# Editing a minibinder against an OmpR/PhoB-type domain

The surface this binder covers is a patch of helices, loops and a short stretch of strand on an OmpR/PhoB-type domain-containing protein from Actinomycetes. The target sequence may represent just one domain of that protein, and the binder is a helical minibinder of 85 residues. All structures and effects on binding here are computed, so they are plausible estimates rather than measurements.

Target sequence: MEDYVTKPLRITEVLARVQGLLRGRDHERDANTPRYGDLVLDDTTCCATRGIRPLDLTPAEYRLLRHLLANAGRVLSKEQISRLVWGEFRAGQAIEKLVERLRNKVHEEGPELIHTRRGFGYWLGHQE

Starting binder: SLSRRELFEIYEALDNILVMAYEIENEEDFNRLLSRLYEARRRYPDRVIVRELVAYAERSKRNGIDLKALRKEFARYIDGFPRRQ

The two are predicted to dock like this:
């Protein structure tokens, strides 16, 4: 039946179906093909591109990018990132390393999009 | 001949193991990481990356654990996804 126990904890399912009716204001950005400028994600395949360049992200890198993008312009703390990416608290060094790996792939070409706010966390956006 | 989904699952397991490497505070934590590597080897016995990470972790245990080197090597192996295969 439609009330199965596996409520969508998976990001790909959460973004697509039942929430089409309402976006809780602007909390829930568009789900299936999130984008920011030339950065395009596809939640169905968990693939990301920047322009024509594939980013070759691991699952954790994809999840981090996805949540930074969903919160573009807002700083996410390491604690927030830990919960969003792994569903639990993880060591800050692991989060720093994950951000570094993602940053290297996203910034290989093009302007920087992933920024650090010292003491507060990380954010995705254009620098002004 | 792994599908993209299977590659994702392997690298998701390896990403988790890398996170565990940054959480090691004692020998029990290291043994938990090694146990997860053995689980990955059981699930993907023919994957070179898994065998190499197991071998490296076992050498580290025998020779004295250098966490900085361990984290660096695990990250190096994982950075090749998915362009390696």
């Amino acid at each position: 039946m439609e009330d199965y126990v596996t409520k969508p904890l998976r990001i790909t399912e959460v973004l697509a179906r039942v929430q089409g009716l309402l976006r809780g204001r602007d909390h829930e950005r568009d789900a299936n093909t999130p984008r920011y400028g030339d950065l395009v994600l596809d939640d169905t395949t968990c693939c990301a591109t920047r322009g024509i360049r594939p980013l070759d992200l691991t699952p954790a890198e994809y999840r981090l990018l996805r949540h930074l993008l969903a919160n573009a312009g807002r700083v996410l703390s390491k604690e927030q990132i830990s919960r969003l990416v792994w569903g639990e608290f993880r060591a800050g060094q692991a989060i720093e390393k994950l951000v570094e790996r993602l940053r290297n792939k996203v910034h290989e070409e093009g302007p920087e999009l992933i920024h650090t706010r010292r003491g507060f966390g990380y954010w995705l956006g254009h620098q002004e | 001949s792994l599908s993209r989904r299977e590659l994702f699952e392997i690298y998701e397991a390896l990403d988790n193991i890398l996170v565990m490497a940054y959480e090691i505070e004692n020998e029990e934590d290291f043994n938990r990481l090694l146990s997860r590597l053995y689980e990955a080897r059981r699930r993907y016995p023919d994957r070179v990356i898994v065998r190499e990470l197991v071998a490296y972790a076992e050498r580290s245990k025998r020779n004295g654990i250098d966490l900085k080197a361990l984290r660096k090597e695990f990250a190096r192996y994982i950075d090749g996804f998915p362009r390696r295969q």

Every edit is made to the binder, and each trial starts from the best design so far, called the current lead.

1. Does the Asp79Trp variant bind better or worse than the starting design? Worse, by prediction. The edit replaces a small acid in the binder's helix 4 with a bulky aromatic ring. Neither version can be placed reliably on the target, so contacts cannot explain the drop, and Asp79 stays.

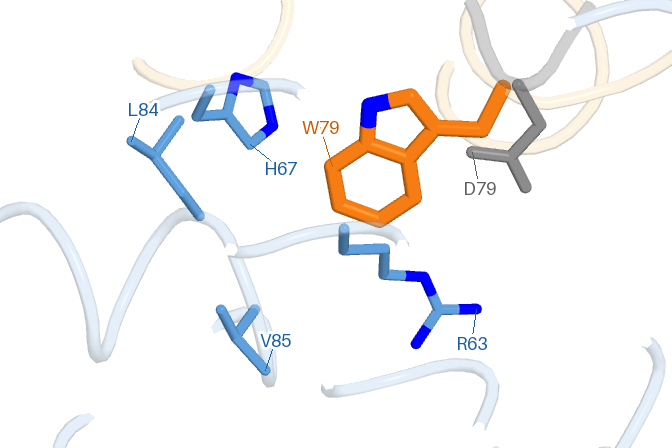
Asp79Trp, with the old binder overlaid on the new pose, shows the old side chain in gray, the new one in orange, and target Arg63, His67, Leu84 and Val85 in blue. In every panel, a dashed line is a polar contact in that particular model; the description keeps to bonds found in a majority of the models.

2. Is there a gain, a loss or no change from Tyr22Leu? A predicted loss. This helix 1 position gives up its ring and hydroxyl for a smaller aliphatic group. The binder's placement remains uncertain, leaving the cause unknown, and Tyr22 is kept.

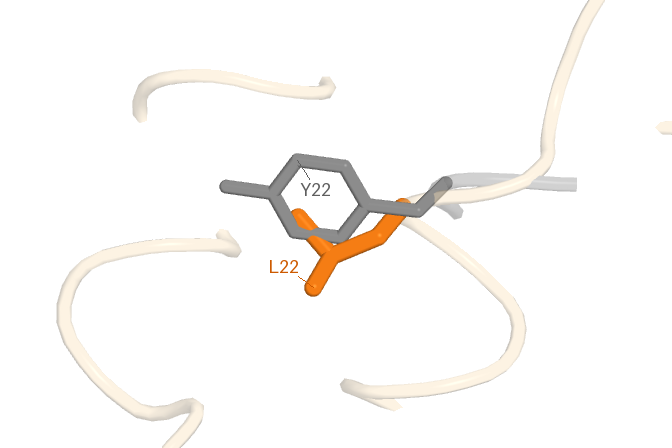
Tyr22Leu is shown with the old binder overlaid on the new pose and no target residue near enough to draw.

3. What does Glu23Val do to affinity for the target? It lowers the predicted affinity. An acid in helix 1 becomes a branched hydrophobic residue, but there is no dependable interface to interpret before or after. The starting design remains the current lead.

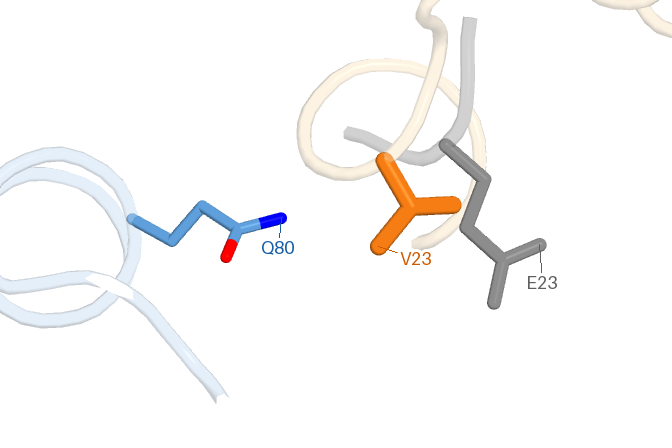
Glu23Val appears with target Gln80, the old binder overlaid on the new pose.

4. How does Glu23Arg affect the binder's affinity? Computed affinity decreases. Reversing the charge at the same position again yields no settled binding mode to explain the result, and the edit is dropped.

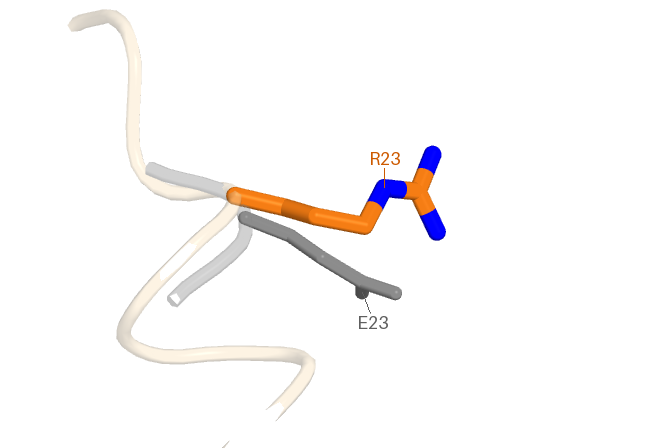
Glu23Arg is shown with the old binder overlaid on the new pose and no target residue within drawing range.

5. Is the Phe8Trp variant a better or worse binder than the current lead? Better; predicted binding improves. The binder now takes a definite position, with Trp8 of helix 1 resting against target Ile11, Cys46, Thr58, Pro59 and Tyr62. The larger ring probably covers this largely nonpolar patch more fully than phenylalanine can. Trp8 is carried forward.

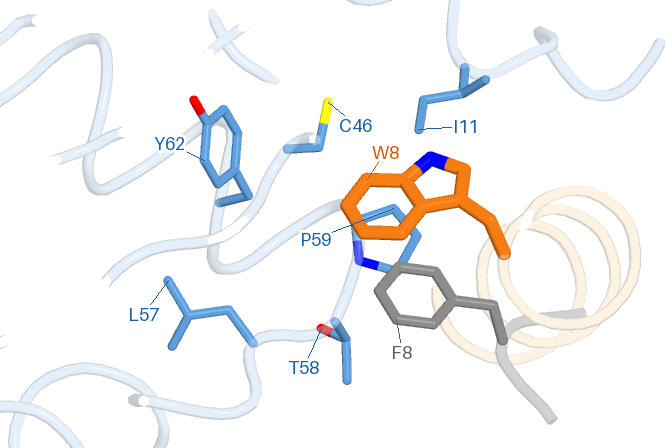
Phe8Trp is shown among target Ile11, Cys46, Leu57, Thr58, Pro59 and Tyr62.

6. Does Glu12Met bring a gain, a loss or no change? A large predicted loss. In the current lead, Glu12 of helix 1 lies against target Pro59 and forms a salt bridge with target Arg63. With methionine, the binder loses its defined placement. The side chains are similar in length, which points to the missing charge as the cause, and Glu12 stays.

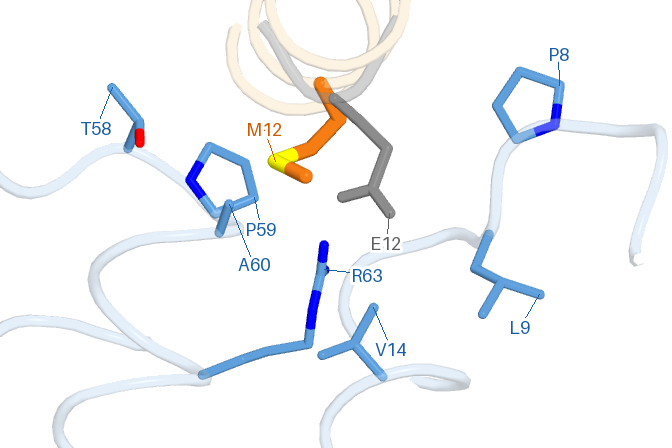
Glu12Met is overlaid on the earlier pose, near target residues including Pro59, Ala60 and Arg63.

7. What happens to affinity with Trp8Leu? It is predicted to fall sharply. Tryptophan spans the target patch around Ile11, Cys46 and Pro59, whereas the leucine variant cannot be positioned with confidence. Together with the phenylalanine result, this suggests that the site needs a broad ring as well as hydrophobicity. Trp8 is retained.

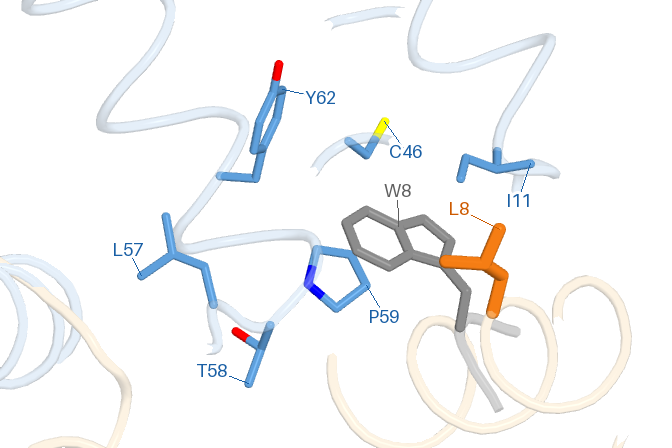
Trp8Leu is overlaid on the earlier pose beside target Ile11, Cys46, Leu57, Thr58, Pro59 and Tyr62.

8. What is the effect of Glu23Ser on affinity? Modelled affinity decreases greatly. Binder Glu23 pairs with target Arg90 and hydrogen bonds to the backbone of target Ala91, while the serine variant has no reliable binding mode. Serine is uncharged and probably too short to reach these partners, so Glu23 stays.

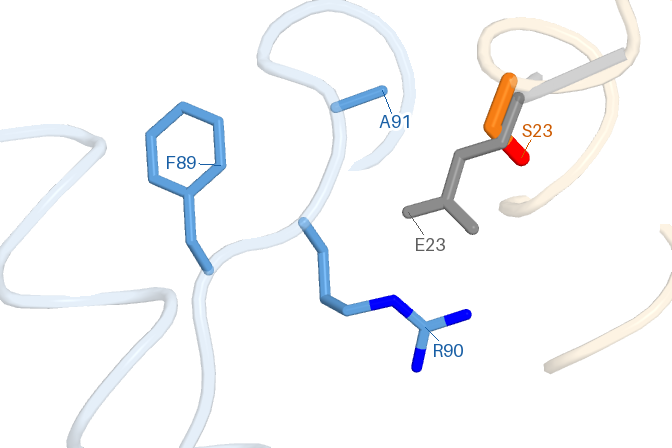
Glu23Ser is overlaid on the earlier pose beside target Phe89, Arg90 and Ala91.

9. Would the Leu18Glu variant bind better or worse than the current lead? Far better, according to the prediction. Leu18 of helix 1 only leans on target Arg101, whereas glutamate forms a salt bridge with it, a likely source of the gain.

Elsewhere, binder Glu23, Ile78 and Phe81 gain packing against target Arg90, Arg101 and Asp56, respectively. Binder Asp15 gives up its own bridge to Arg101 and its hydrogen bond to the target's Ala60 backbone, and binder Tyr22 leaves target Lys97. Glu18 is carried forward.

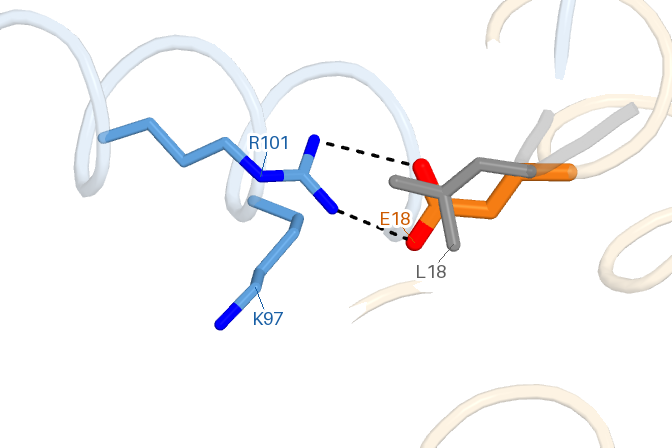
Leu18Glu is shown with target Lys97 and Arg101.

10. Gain, loss or no change from Asn16Glu? A predicted gain. Asn16 of helix 1 only grazes target Trp86 and Arg90, but the longer, charged glutamate makes a salt bridge with Arg90. That pairing seems to outweigh the loss of binder Glu23's packing against the same arginine. This variant becomes the current lead.

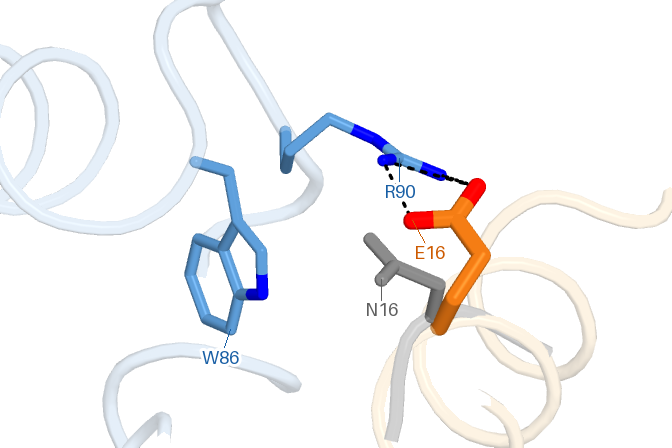
Asn16Glu is shown with target Trp86 and Arg90.

11. What do Glu23Gln and Arg71Gln together do to affinity? They lower the predicted affinity greatly. Gln23 keeps the hydrogen bond to the target's Ala91 backbone but loses the packing there and the salt bridge to target Arg90. In helix 4, Arg71 just brushes target Gln93, and Gln71 makes no lasting contact.

The binder also shifts. Its Tyr11 meets target Pro59, but its Glu16 loses the Arg90 bridge, and its Val19 and Ile78 come off target Ala94 and Arg101, respectively. Losing the acid at position 23 fits the earlier trials, though neither edit is tested alone. Both are dropped.

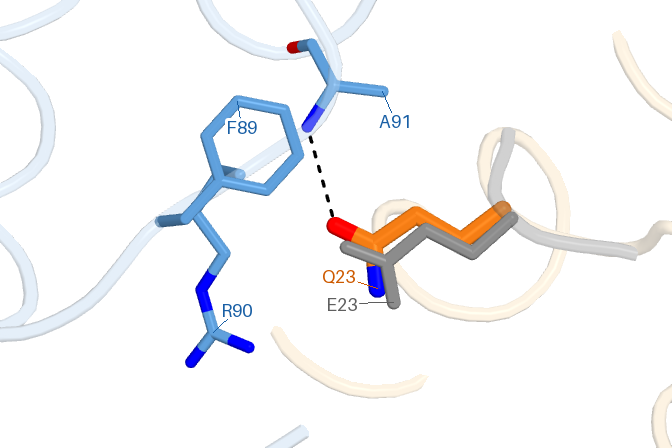
Glu23Gln appears with target Phe89, Arg90 and Ala91, the old binder overlaid on the new pose.

12. How does affinity respond to Glu12Leu? Computed affinity decreases steeply. Glutamate touches target Pro59 and pairs with target Arg63, and with leucine the binder's position becomes uncertain. As with methionine, a hydrophobic side chain apparently cannot stand in for the charge pair. The current lead is unchanged.

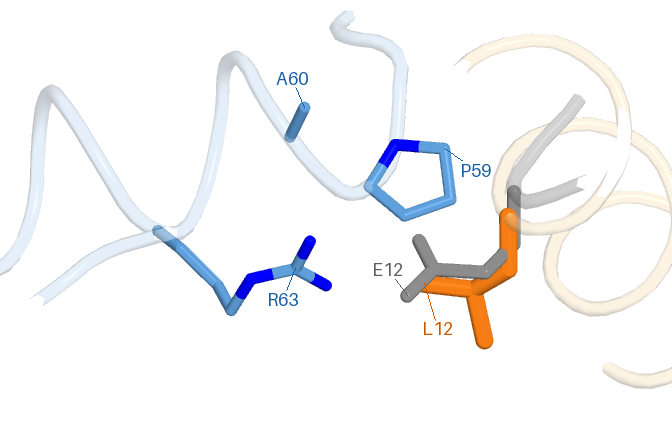
Glu12Leu is overlaid on the earlier pose beside target Pro59, Ala60 and Arg63.

13. Does the Val19Asp variant bind better or worse than the current lead? Much worse; predicted binding drops. Val19 of helix 1 nestles against target Trp86, Arg90 and Ala94, and the aspartate variant finds no clear placement. Despite the nearby arginine, pressing a charge against tryptophan and alanine is probably costly, and aspartate is also a poor helix former. Val19 stays.

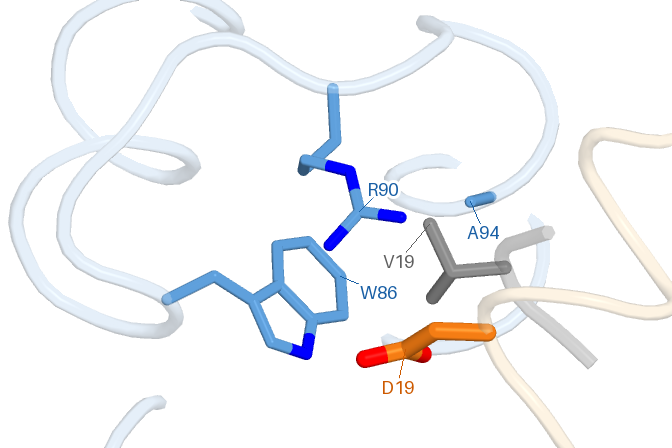
Val19Asp is overlaid on the earlier pose beside target Trp86, Arg90 and Ala94.

14. Is Glu23Ile a gain, a loss or neither? A large loss in predicted binding. Isoleucine's side chain can supply neither the salt bridge to target Arg90 nor the hydrogen bond to the target's Ala91 backbone, and the complex is no longer well defined. This target loop appears to prefer an acid, so Glu23 is kept.

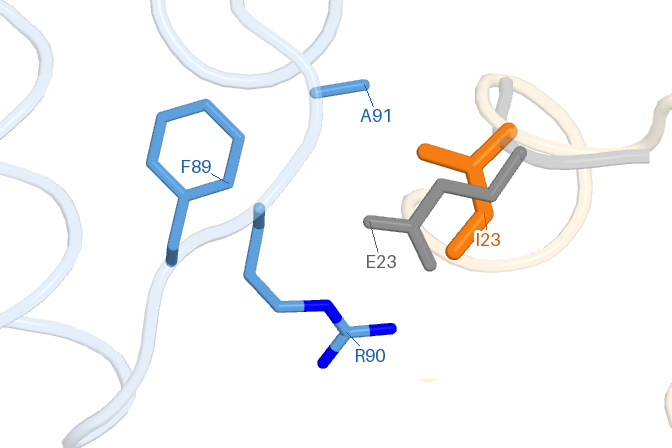
Glu23Ile is overlaid on the earlier pose beside target Phe89, Arg90 and Ala91.

15. What does Glu39Gln do to affinity? It leaves the expected affinity about the same. Neither side chain at this helix 2 position stays in touch with the target, which probably explains why this charge matters so little. The current lead keeps Glu39.

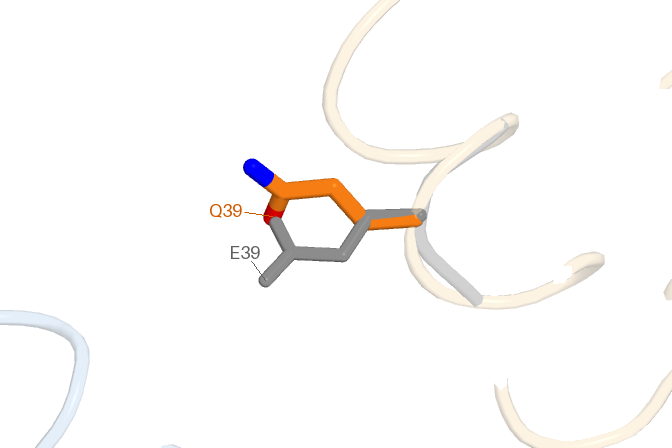
Glu39Gln is shown with the old binder overlaid on the new pose and no target residue close enough to include.

16. What effect does Ala75Leu have on affinity? Predicted affinity decreases greatly. Ala75 of helix 4 lightly touches target Lys97 and Arg101, while leucine makes no consistent contact and the binder moves, perhaps to accommodate the extra bulk.

Binder Asp15 gains hydrogen bonds to target Thr58 and the Ala60 backbone. However, binder Arg4 loses its hydrogen bond to the target's Thr45 backbone, binder Glu16 its bridge to target Arg90, and binder Ile78 its packing against target Arg101. Ala75 stays.

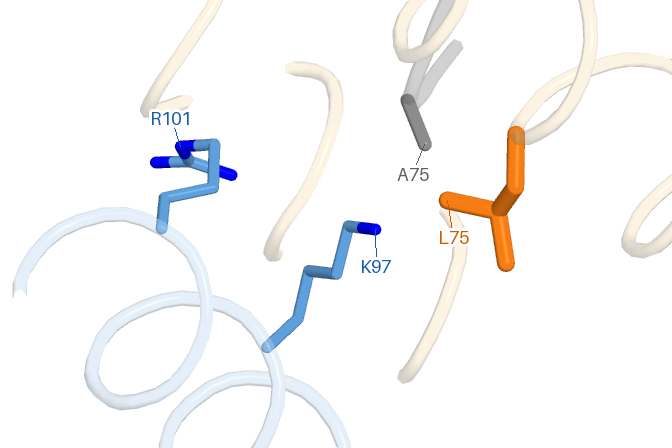
Ala75Leu is shown with target Lys97 and Arg101.

17. Does a variant with both Arg5Ala and Pro82Leu bind better or worse than the current lead? Better; modelled binding improves. In helix 1, Arg5 has no stable partner, whereas Ala5 tucks against target Arg10 and Ile11, possibly helped by removing a positive charge near that arginine. In helix 4, Pro82 contacts target Asp56, while Leu82 lies against target Arg101.

The binder shifts, so that its Trp8, Glu9 and Tyr11 pick up packing with target Ile11, Leu9 and Pro59, respectively. Meanwhile its Trp8, Ile78 and Phe81 part from target Tyr62, Arg101 and Asp56. The gain cannot be assigned to either edit alone, and both are carried forward.

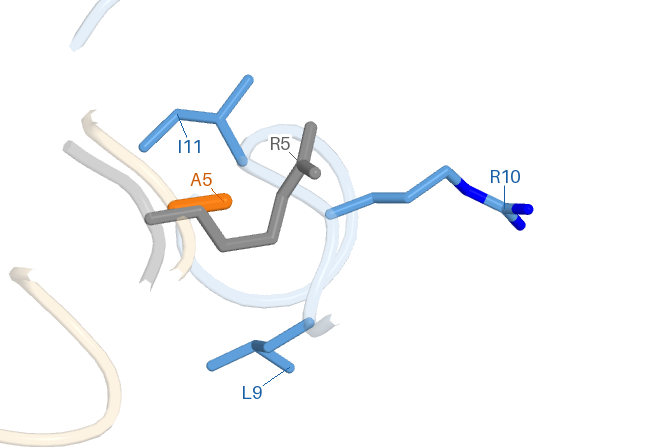
Arg5Ala appears with target Leu9, Arg10 and Ile11, the old binder overlaid on the new pose.

18. Is there a gain, a loss or no change from Glu18Leu? A large predicted loss. Restoring leucine trades the salt bridge with target Arg101 for simple packing, and the binder moves. Its Asp15 gains a hydrogen bond to target Thr58 and packing against Thr58 and Pro59, but loses its hydrogen bond to target Trp86. Binder Glu9 and Tyr11 also leave target Leu9 and Thr58, respectively. The result mirrors trial 9 and supports the value of the charge pair, so Glu18 stays.

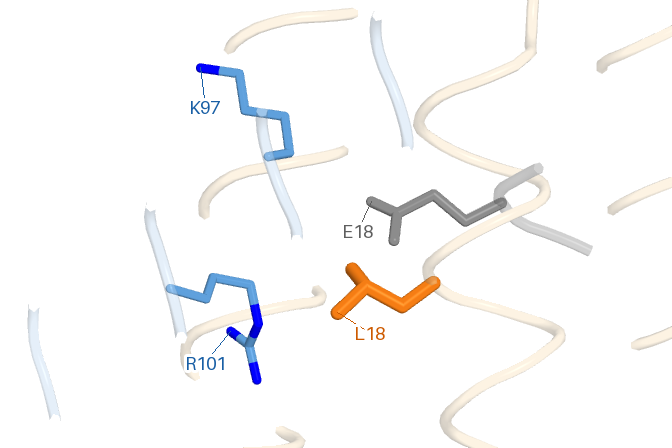
Glu18Leu is shown with target Lys97 and Arg101.

The best design overall comes from trial 17. It carries Arg5Ala, Phe8Trp, Asn16Glu, Leu18Glu and Pro82Leu, has a confidently modelled interface, and is predicted to bind far better than the starting design.

Final binder: SLSRAELWEIYEALDEIEVMAYEIENEEDFNRLLSRLYEARRRYPDRVIVRELVAYAERSKRNGIDLKALRKEFARYIDGFLRRQ

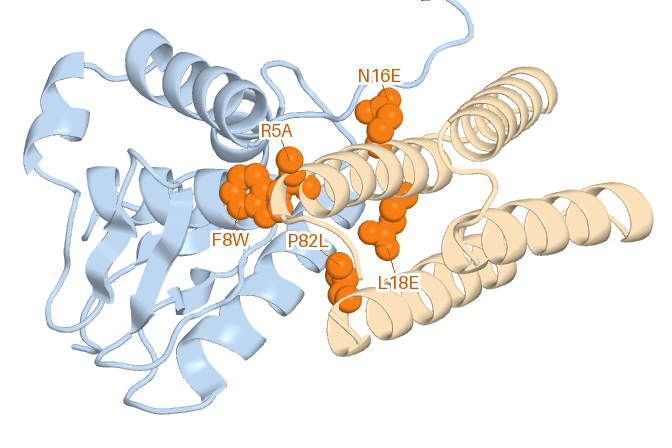
The whole final complex shows the target in pale blue and the binder in pale orange, with side chains that differ from the start as orange spheres.

What does this target want from a binder? The predictions favor an interface carried mainly by helix 1, combining nonpolar anchors with well-placed acids. They favor tryptophan at binder position 8, against target Ile11, Val14, Leu15, Cys46 and Pro59, and a compact hydrophobic residue such as valine at position 19, against target Trp86, Arg90 and Ala94. They also favor glutamates opposite the target's arginines: position 12 facing Arg63, positions 16 and 23 facing Arg90, and position 18 facing Arg101.

Helix 4 adds support, with binder Asp79 bridging target Lys97 and Arg101, and binder Ala5 and Leu82 are favored as a pair. The predictions argue against removing the interface acids, shrinking the side chain at position 8, adding bulk at position 75, or placing an acid at position 19 merely because an arginine is nearby.